An arginine-rich surface poses an awkward problem for a binder. On the RusA-like resolvase, the site in question is a helix where long, flexible, positively charged side chains flank a leucine and a tryptophan, with a short strand and an aspartate-bearing loop alongside. Covering the greasy part means crowding charges that are comfortable in water, so a binder has to offer them something in return.

The target sequence: MSPEHTLALDWTSPPLTENQRLNRWERARRVRDVRATTALWGRRIRGARRVEVILTWVVADARKRDEDNVVPTLKALCDGLVDAGVVPDDTPRYMVKRMPVVALRRGARPHMELLVRVLDVPTSDVSASMTTEANASQRKAEA

The starting binder, a nanobody: DVQLQASGGGSVQAGGSLRLSCVASQNLFDGTIMGWYRQVPGSQRERVALIHDEEADYAGSVEGRFTISRDNAKNSIYLQMNNLKPEDSAVYYCRAMGDKAYWGQGTQVTVSS

A model of the two together, with the target as the first chain:
Amino acid sequence: MSPEHTLALDWTSPPLTENQRLNRWERARRVRDVRATTALWGRRIRGARRVEVILTWVVADARKRDEDNVVPTLKALCDGLVDAGVVPDDTPRYMVKRMPVVALRRGARPHMELLVRVLDVPTSDVSASMTTEANASQRKAEA
Amino acid sequence: DVQLQASGGGSVQAGGSLRLSCVASQNLFDGTIMGWYRQVPGSQRERVALIHDEEADYAGSVEGRFTISRDNAKNSIYLQMNNLKPEDSAVYYCRAMGDKAYWGQGTQVTVSS
Repeated sequence: MSPEHTLALDWTSPPLTENQRLNRWERARRVRDVRATTALWGRRIRGARRVEVILTWVVADARKRDEDNVVPTLKALCDGLVDAGVVPDDTPRYMVKRMPVVALRRGARPHMELLVRVLDVPTSDVSASMTTEANASQRKAEA
Repeated sequence: DVQLQASGGGSVQAGGSLRLSCVASQNLFDGTIMGWYRQVPGSQRERVALIHDEEADYAGSVEGRFTISRDNAKNSIYLQMNNLKPEDSAVYYCRAMGDKAYWGQGTQVTVSS
């Protein structure tokens, strides 16, 4: 399995934003459509123990854009990755969700890109190692 | 430049069937999401079915009645529509997700009760 998987999304702007004023049914429909995209695409990444997810909005001009407004699109895409069986759930044990990036590329067509990076660690070893290190540090400080 | 040509629309009675075809002017990419959308006047286009590699996704309103398929040798995707209902009446568009949105021209499907 490749450690990196990239999906080009032909959205010139995020389909879901924090600032949108959509009625409840239209927003739900967009959430389902965005979620379906990665529920389908992510099936090729099944069996990953842990992933890092980076959503990039490629823009062609320097107008101010707030990365926080892209988070609802990232959330729906991540829900789709869970639906596909990439990881069991979207908690930090399984999924590292990075803040969305607004990337200026003059001359490029505006679009979005999703990068899913498979993190090459055994899930049980990572959990045990992180827990053991935290507990050792705590015990040392108390001593 | 990729061009998509959709065909196969028409008029049928409720309970009937139609098969839509969408032919690309260039090789469709492995790893490209393709699919069908439909639009009723006054509404936005809505997802009907998507296909990626051998996997398909369907809107709940059509699941069990519609089947999407791909023939890479013919640069084509298809939508088999069975047990059609009047609410399936719409203009149907094929789509390929590439470096930009590629949309076919619409093909009208009309289902009379």

Nothing here is measured: every structure and every effect on binding is a computational prediction. Residues are numbered sequentially along each chain, not by an antibody scheme. A script picks the substitutions, and each mutant is built on the best design so far. Substitutions come in pairs, so an outcome belongs to both.

At the start, the nanobody's CDR2 loop lies over the target helix, its CDR3 loop reaches the region around target D10, and framework residues meet target R29, D33 and A36.

## Mutant 1: E55D/G98D

Binder E55, in CDR2, forms a salt bridge with target R43, while G98, in CDR3, grazes target A8 and D10. The predicted verdict on E55D/G98D is sharply reduced binding.

No reliable pose emerges, so explanations are guesses. The shorter aspartate may fall short of target R43, and D98 may put an acid uncomfortably near target D10.

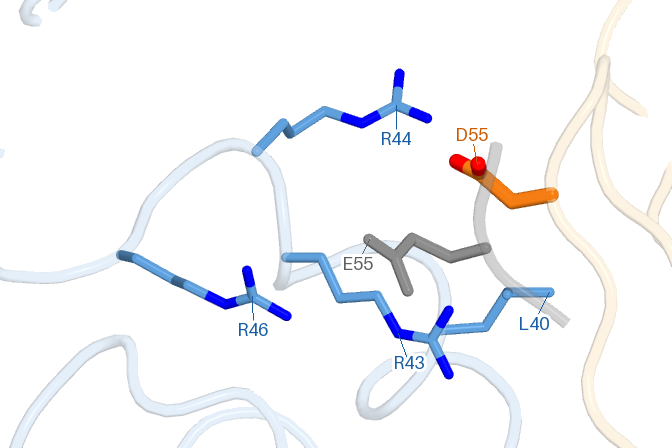
E55D beside target L40, R43, R44 and R46, with the old side chain gray, the new one orange and target residues blue. Each close-up shows one of several predicted models, with close polar atoms joined by dashes; the description keeps to bonds found in a majority of the models.

## Mutant 2: G31M/R95K

Binder G31, in CDR1, brushes target R44, and R95, in CDR3, pairs with target D10. Against the best design so far, G31M/R95K is computed to bind more weakly.

K95 keeps the salt bridge, and M31 finds no steady partner. The binder's G98 gains a backbone hydrogen bond with target A8, but packing against target A36 and L9 disappears. Those losses may outweigh the gain.

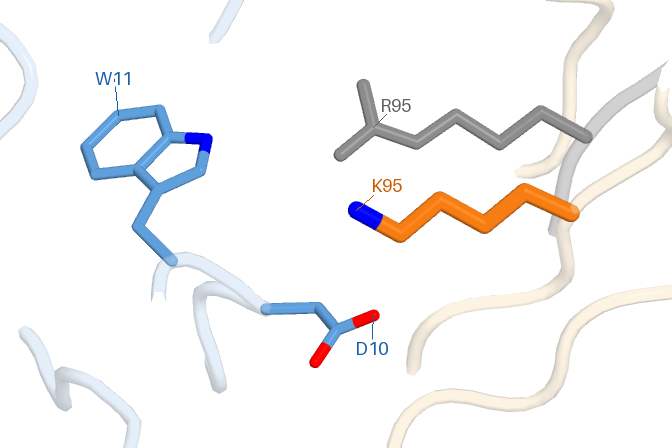
R95K with target D10 and W11.

## Mutant 3: M97W/K100G

In CDR3, M97 rests against target L9, and K100 lies against the similarly charged target R109. M97W/K100G, compared with the best design so far, is predicted to reduce affinity greatly.

The mutant cannot be placed with confidence. Removing a repulsion sounds helpful, but tryptophan may be too bulky here, or glycine may loosen the loop.

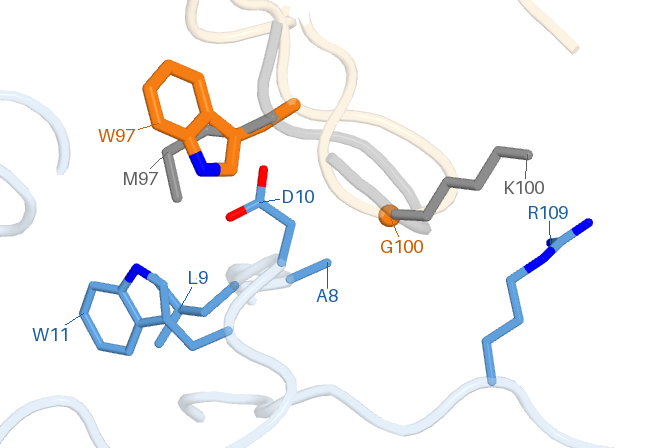
M97W/K100G laid onto the earlier design's pose, with target A8, L9, D10, W11 and R109.

## Mutant 4: D53A/A56V

In CDR2, D53 makes a salt bridge with target R44, and A56 just reaches target L40. The computed verdict on D53A/A56V is much poorer binding.

The binding arrangement becomes uncertain. Alanine cannot pair with arginine, which makes the lost charge a plausible cause, though the branched valine could contribute.

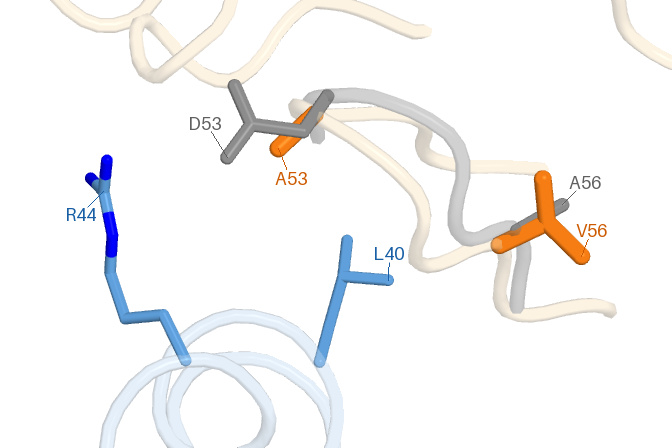
D53A/A56V laid onto the earlier design's pose, with target L40 and R44.

## Mutant 5: H52Y/A56M

Binder H52, in CDR2, nestles against target L40, W41 and R44, while A56 skims target L40. Against the best design so far, H52Y/A56M is predicted to be about equivalent, and it is not carried forward.

Y52 covers the same residues, suggesting that one flat ring can stand in for another, and M56 makes no lasting contact. Changes elsewhere may cancel: binder D30 pairs with target R44 and G98 bonds to target A8, but binder R47 approaches the like charge of target R32, and M97 leaves target L9.

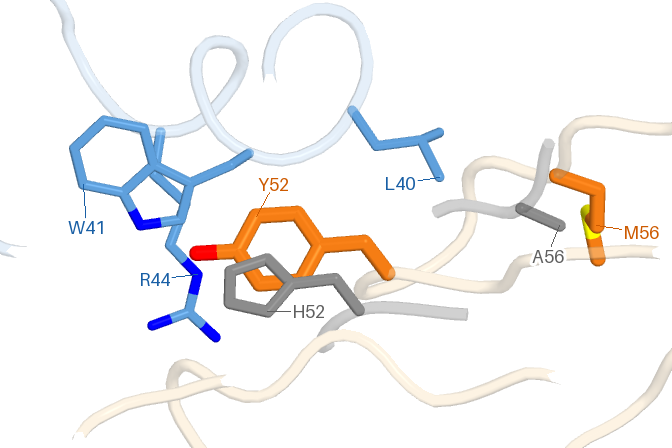
H52Y/A56M with target L40, W41 and R44.

## Mutant 6: L50A/H52W

Binder L50 and H52 both press against target L40, with H52 also meeting target W41 and R44. L50A/H52W, compared with the best design so far, is expected to lower affinity severely.

There is no trustworthy pose to inspect. Alanine probably leaves a gap over the target's leucine that a bigger ring nearby cannot fill.

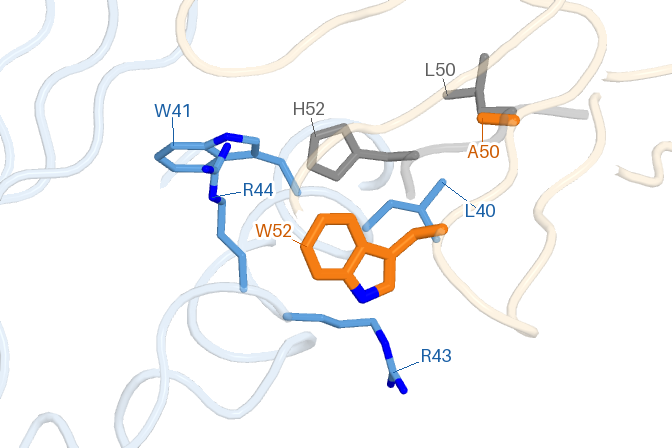
L50A/H52W with target L40, W41, R43 and R44.

## Mutant 7: D30G/G31N

In CDR1, D30 has no consistent partner, and G31 only brushes target R44. The predicted verdict on D30G/G31N is improved binding, making this the best design so far.

N31 settles against target W41 and R44, and G30 lightly touches that arginine. Binder I33 now meets target T37, while H52 and G98 hydrogen-bond to the backbones of target L40 and A8, respectively. Packing against target A36 and L9 is lost. Asparagine may supply a compact polar surface, with glycine giving the loop freedom to present it.

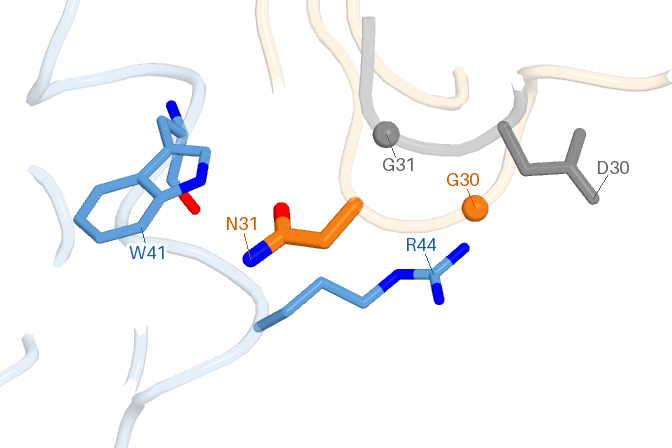
D30G/G31N with target W41 and R44.

## Mutant 8: H52D/D99I

Binder H52 now hydrogen-bonds to the target helix as well as covering its L40, W41 and R44. D99, in CDR3, skims target T6 and A8. Against the best design so far, H52D/D99I is modelled as far weaker.

The nanobody adopts a different pose, with D52 touching target L40 and pairing with target R44, and I99 against target D10. The new salt bridge apparently cannot make up for the original fit.

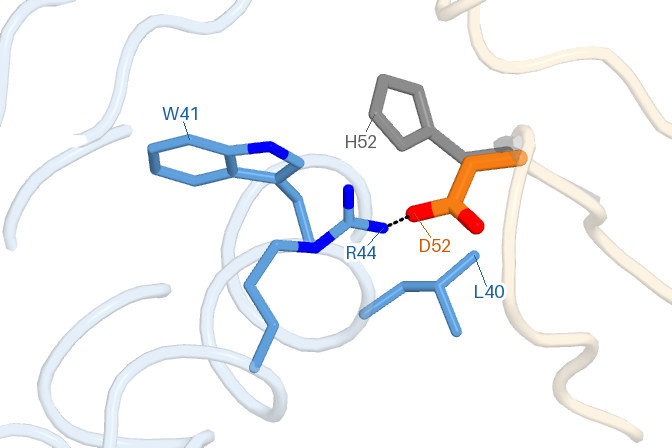
H52D with target L40, W41 and R44, the old binder laid onto the new pose.

## Mutant 9: M97V/G98Y

Binder M97 now leans on target T37, and G98 shares a backbone hydrogen bond with target A8. M97V/G98Y, compared with the best design so far, is predicted to cut affinity drastically.

No convincing complex forms in the model. Backbone pairing needs a close approach that tyrosine may obstruct, and valine lacks methionine's reach.

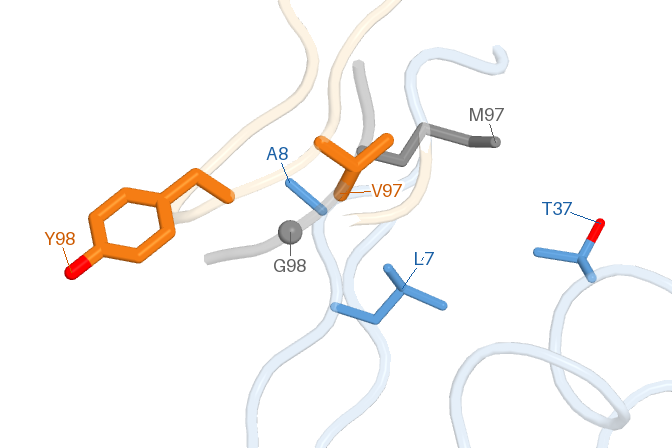
M97V/G98Y laid onto the earlier design's pose, with target L7, A8 and T37.

## Mutant 10: E54G/D99E

Binder E54, in CDR2, has no stable contact, and D99 sits at the fringe of target T6 and A8. The computed verdict on E54G/D99E is improved binding, and both substitutions are kept.

G54 still has no partner, E99 remains peripheral, and binder H52 loses its hydrogen bond to target L40. The contacts do not explain this gain.

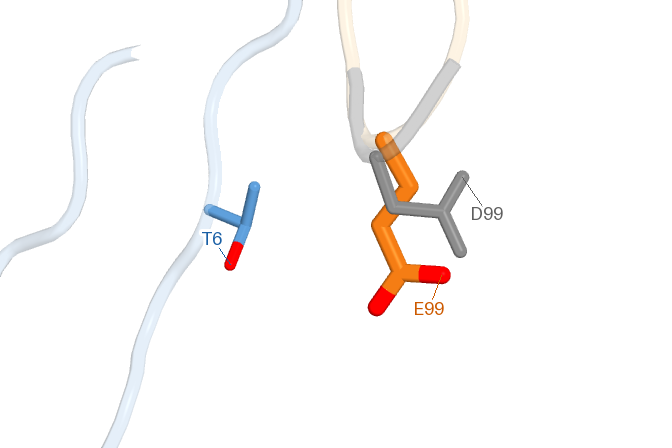
D99E with target T6.

## Mutant 11: L50Y/A101F

Binder L50 sits on target L40, and A101, in CDR3, fits against target A8 and D10. Against the best design so far, L50Y/A101F is predicted to be much weaker.

Y50 still meets target L40, but the pose changes, with F101 among target W11, P15, D33 and V34. The larger rings may not fit the earlier arrangement, and plentiful new contacts need not mean a better interface.

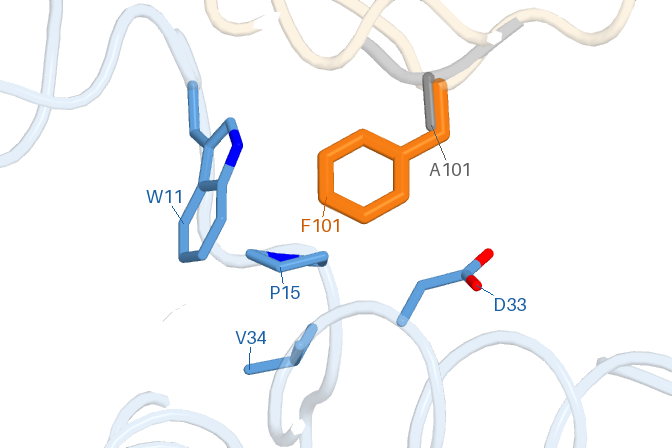
A101F with target W11, P15, D33 and V34, the old binder laid onto the new pose.

## Mutant 12: D57I/E99D

Binder D57, in CDR2, forms a salt bridge with target R32, while E99 grazes target T6 and A8. D57I/E99D, compared with the best design so far, is expected to reduce affinity.

I57 trades the salt bridge for nonpolar contact with target A36 and L40, and D99 stays marginal. Binder R47 no longer crowds target R32. Isoleucine may suffer from having no polar group for this charged stretch, but the reversal at position 99 could also matter.

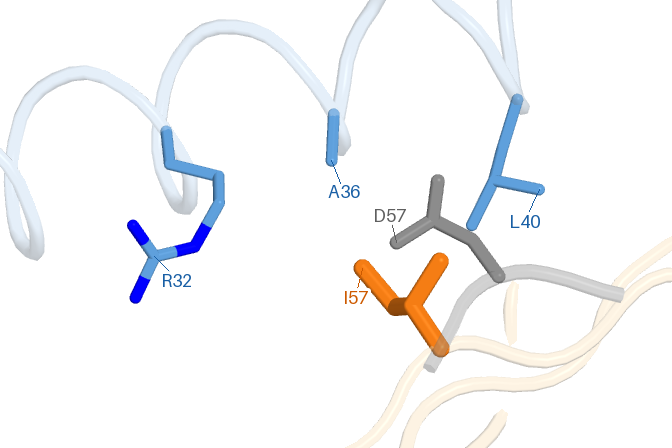
D57I with target R32, A36 and L40.

## Mutant 13: D57Y/R95Q

Both old residues make salt bridges, binder D57 with target R32 and binder R95 with target D10. The predicted verdict on D57Y/R95Q is improved binding, so it becomes the best design so far.

Y57 lies against target R32 and A36 and hydrogen-bonds to target D33, while Q95 hardly reaches target D10. Binder R47 swaps its salt bridge with target D33 for hydrogen bonds to that residue's backbone and to target T37, and no longer crowds target R32. Tyrosine may suit the spot by combining a broad surface with a polar tip. Exposed salt bridges can also be worth little, since water competes for both partners.

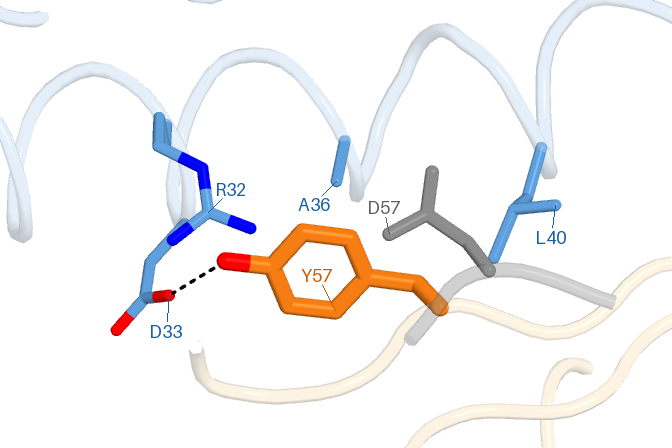
D57Y with target R32, D33, A36 and L40.

## Mutant 14: G30N/D53N

Target R44 is held by a hydrogen bond from the backbone of binder G30 and a salt bridge from binder D53. Against the best design so far, G30N/D53N is computed to be far weaker.

Neither asparagine keeps a steady contact, and binder N31 loses its packing and hydrogen bond with target W41. Asparagine has roughly aspartate's shape, which hints that charge matters at position 53, although replacing the glycine may also distort CDR1.

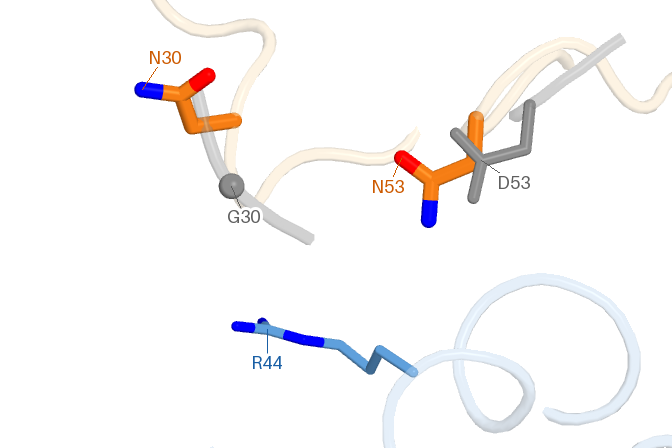
G30N/D53N with target R44.

## Mutant 15: H52T/Y57I

Binder H52 touches target L40, and Y57 spans target R32, D33 and A36. H52T/Y57I, compared with the best design so far, is predicted to reduce affinity steeply.

The model gives no dependable placement. Smaller, branched side chains probably cannot cover the helix as the rings do, and isoleucine cannot replace tyrosine's hydrogen bond.

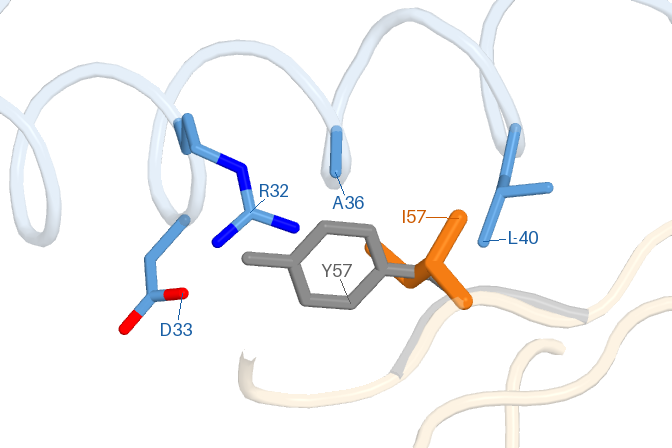
Y57I laid onto the earlier design's pose, with target R32, D33, A36 and L40.

## Mutant 16: D53S/K100E

Binder D53 pairs with target R44, while K100 now only skims target A8. The modelled verdict on D53S/K100E is greatly reduced binding.

The pose is unresolved. As with alanine and asparagine, a neutral residue at position 53 accompanies a large loss. That points to the salt bridge, without clearing the charge reversal at position 100.

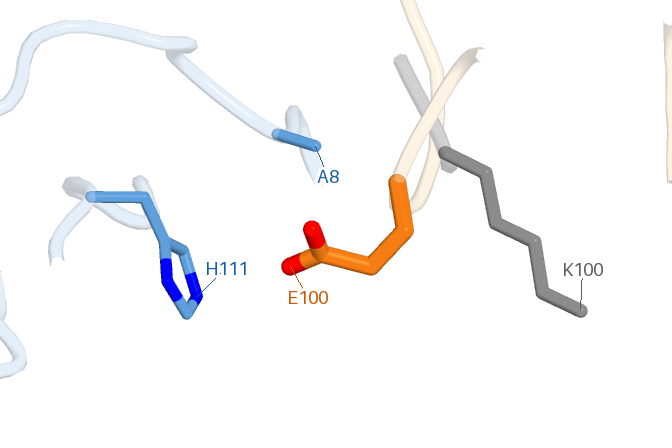
K100E laid onto the earlier design's pose, with target A8 and H111.

## Mutant 17: H52Y/M97L

Binder H52 rests on target L40, and M97 on target T37. Against the best design so far, H52Y/M97L is predicted to be weaker.

Y52 covers target L40, W41 and R44, while L97 only grazes target L7, A8 and D10. Binder N31 gains a hydrogen bond to target R44 but loses its packing there and its hold on target W41. New contacts also appear with target L7 and R43. H52Y is part of the neutral mutant 5, so either leucine is the problem or tyrosine now competes with N31, which that mutant lacks.

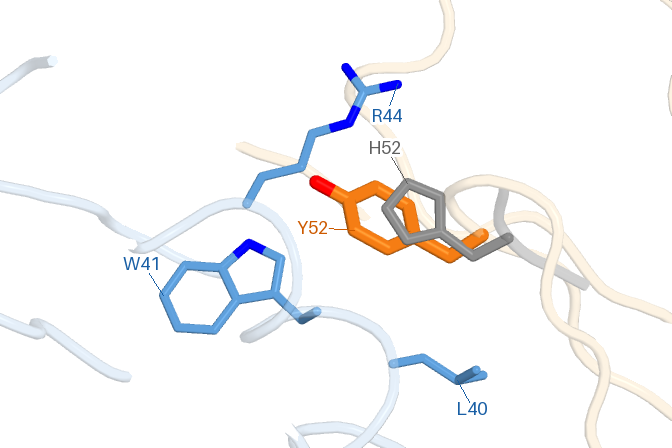
H52Y with target L40, W41 and R44.

## Mutant 18: L50F/Y58F

In CDR2, L50 contacts target L40, and the backbone of Y58 hydrogen-bonds to target R32. L50F/Y58F, compared with the best design so far, is expected to reduce affinity.

F58 keeps the backbone bond and binder Y57 gains packing against target D33, but F50 scarcely meets target L40. A rigid ring seems to fit there less well than leucine, though the missing hydroxyl at position 58 may play a part.

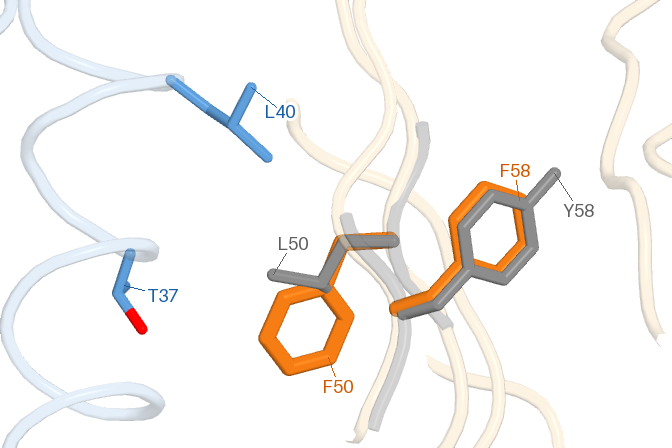
L50F/Y58F with target T37 and L40.

## What this target wants

The best design overall is mutant 13, which carries D30G/G31N/E54G/D57Y/R95Q/D99E. It is predicted to bind far better than the start, with a confidently modelled interface.

Its sequence: DVQLQASGGGSVQAGGSLRLSCVASQNLFGNTIMGWYRQVPGSQRERVALIHDGEAYYAGSVEGRFTISRDNAKNSIYLQMNNLKPEDSAVYYCQAMGEKAYWGQGTQVTVSS

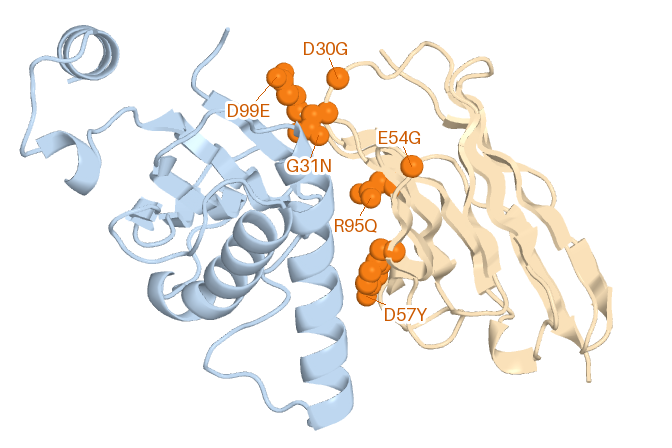
The whole final complex, with the target pale blue, the binder pale orange and side chains that differ from the start as orange spheres.

The predictions favor a snug cover over target L40, with leucine at binder position 50 and a modest ring, histidine, at 52. Tyrosine at 52 is tolerated in one setting only. Binder I33 extends the cover across target T37, L40 and W41, and a flexible methionine at 97 also reaches target T37.

Around target W41 and R44, they favor an acid at binder position 53, glycine at 30 and a small polar asparagine at 31. Near target R32, D33 and A36, they favor tyrosine at 57, supported by hydrogen bonds from binder R47 and the backbone of Y58. At the strand, binder G98 pairs with the backbone of target A8, while framework W103 hydrogen-bonds to target D10 in the adjoining loop. Binder G54 and E99 are favored together for no visible reason.

The predictions argue against neutralizing binder D53, adding a side chain at 98, replacing L50 or M97, or putting a much larger or non-aromatic residue at 52, though each warning rests on paired substitutions. They also suggest weighing salt bridges individually: every mutant that removes D53's bridge to target R44 fares badly, while those to target R32 and D10 can be given up in a design that adds packing and hydrogen bonds along the helix.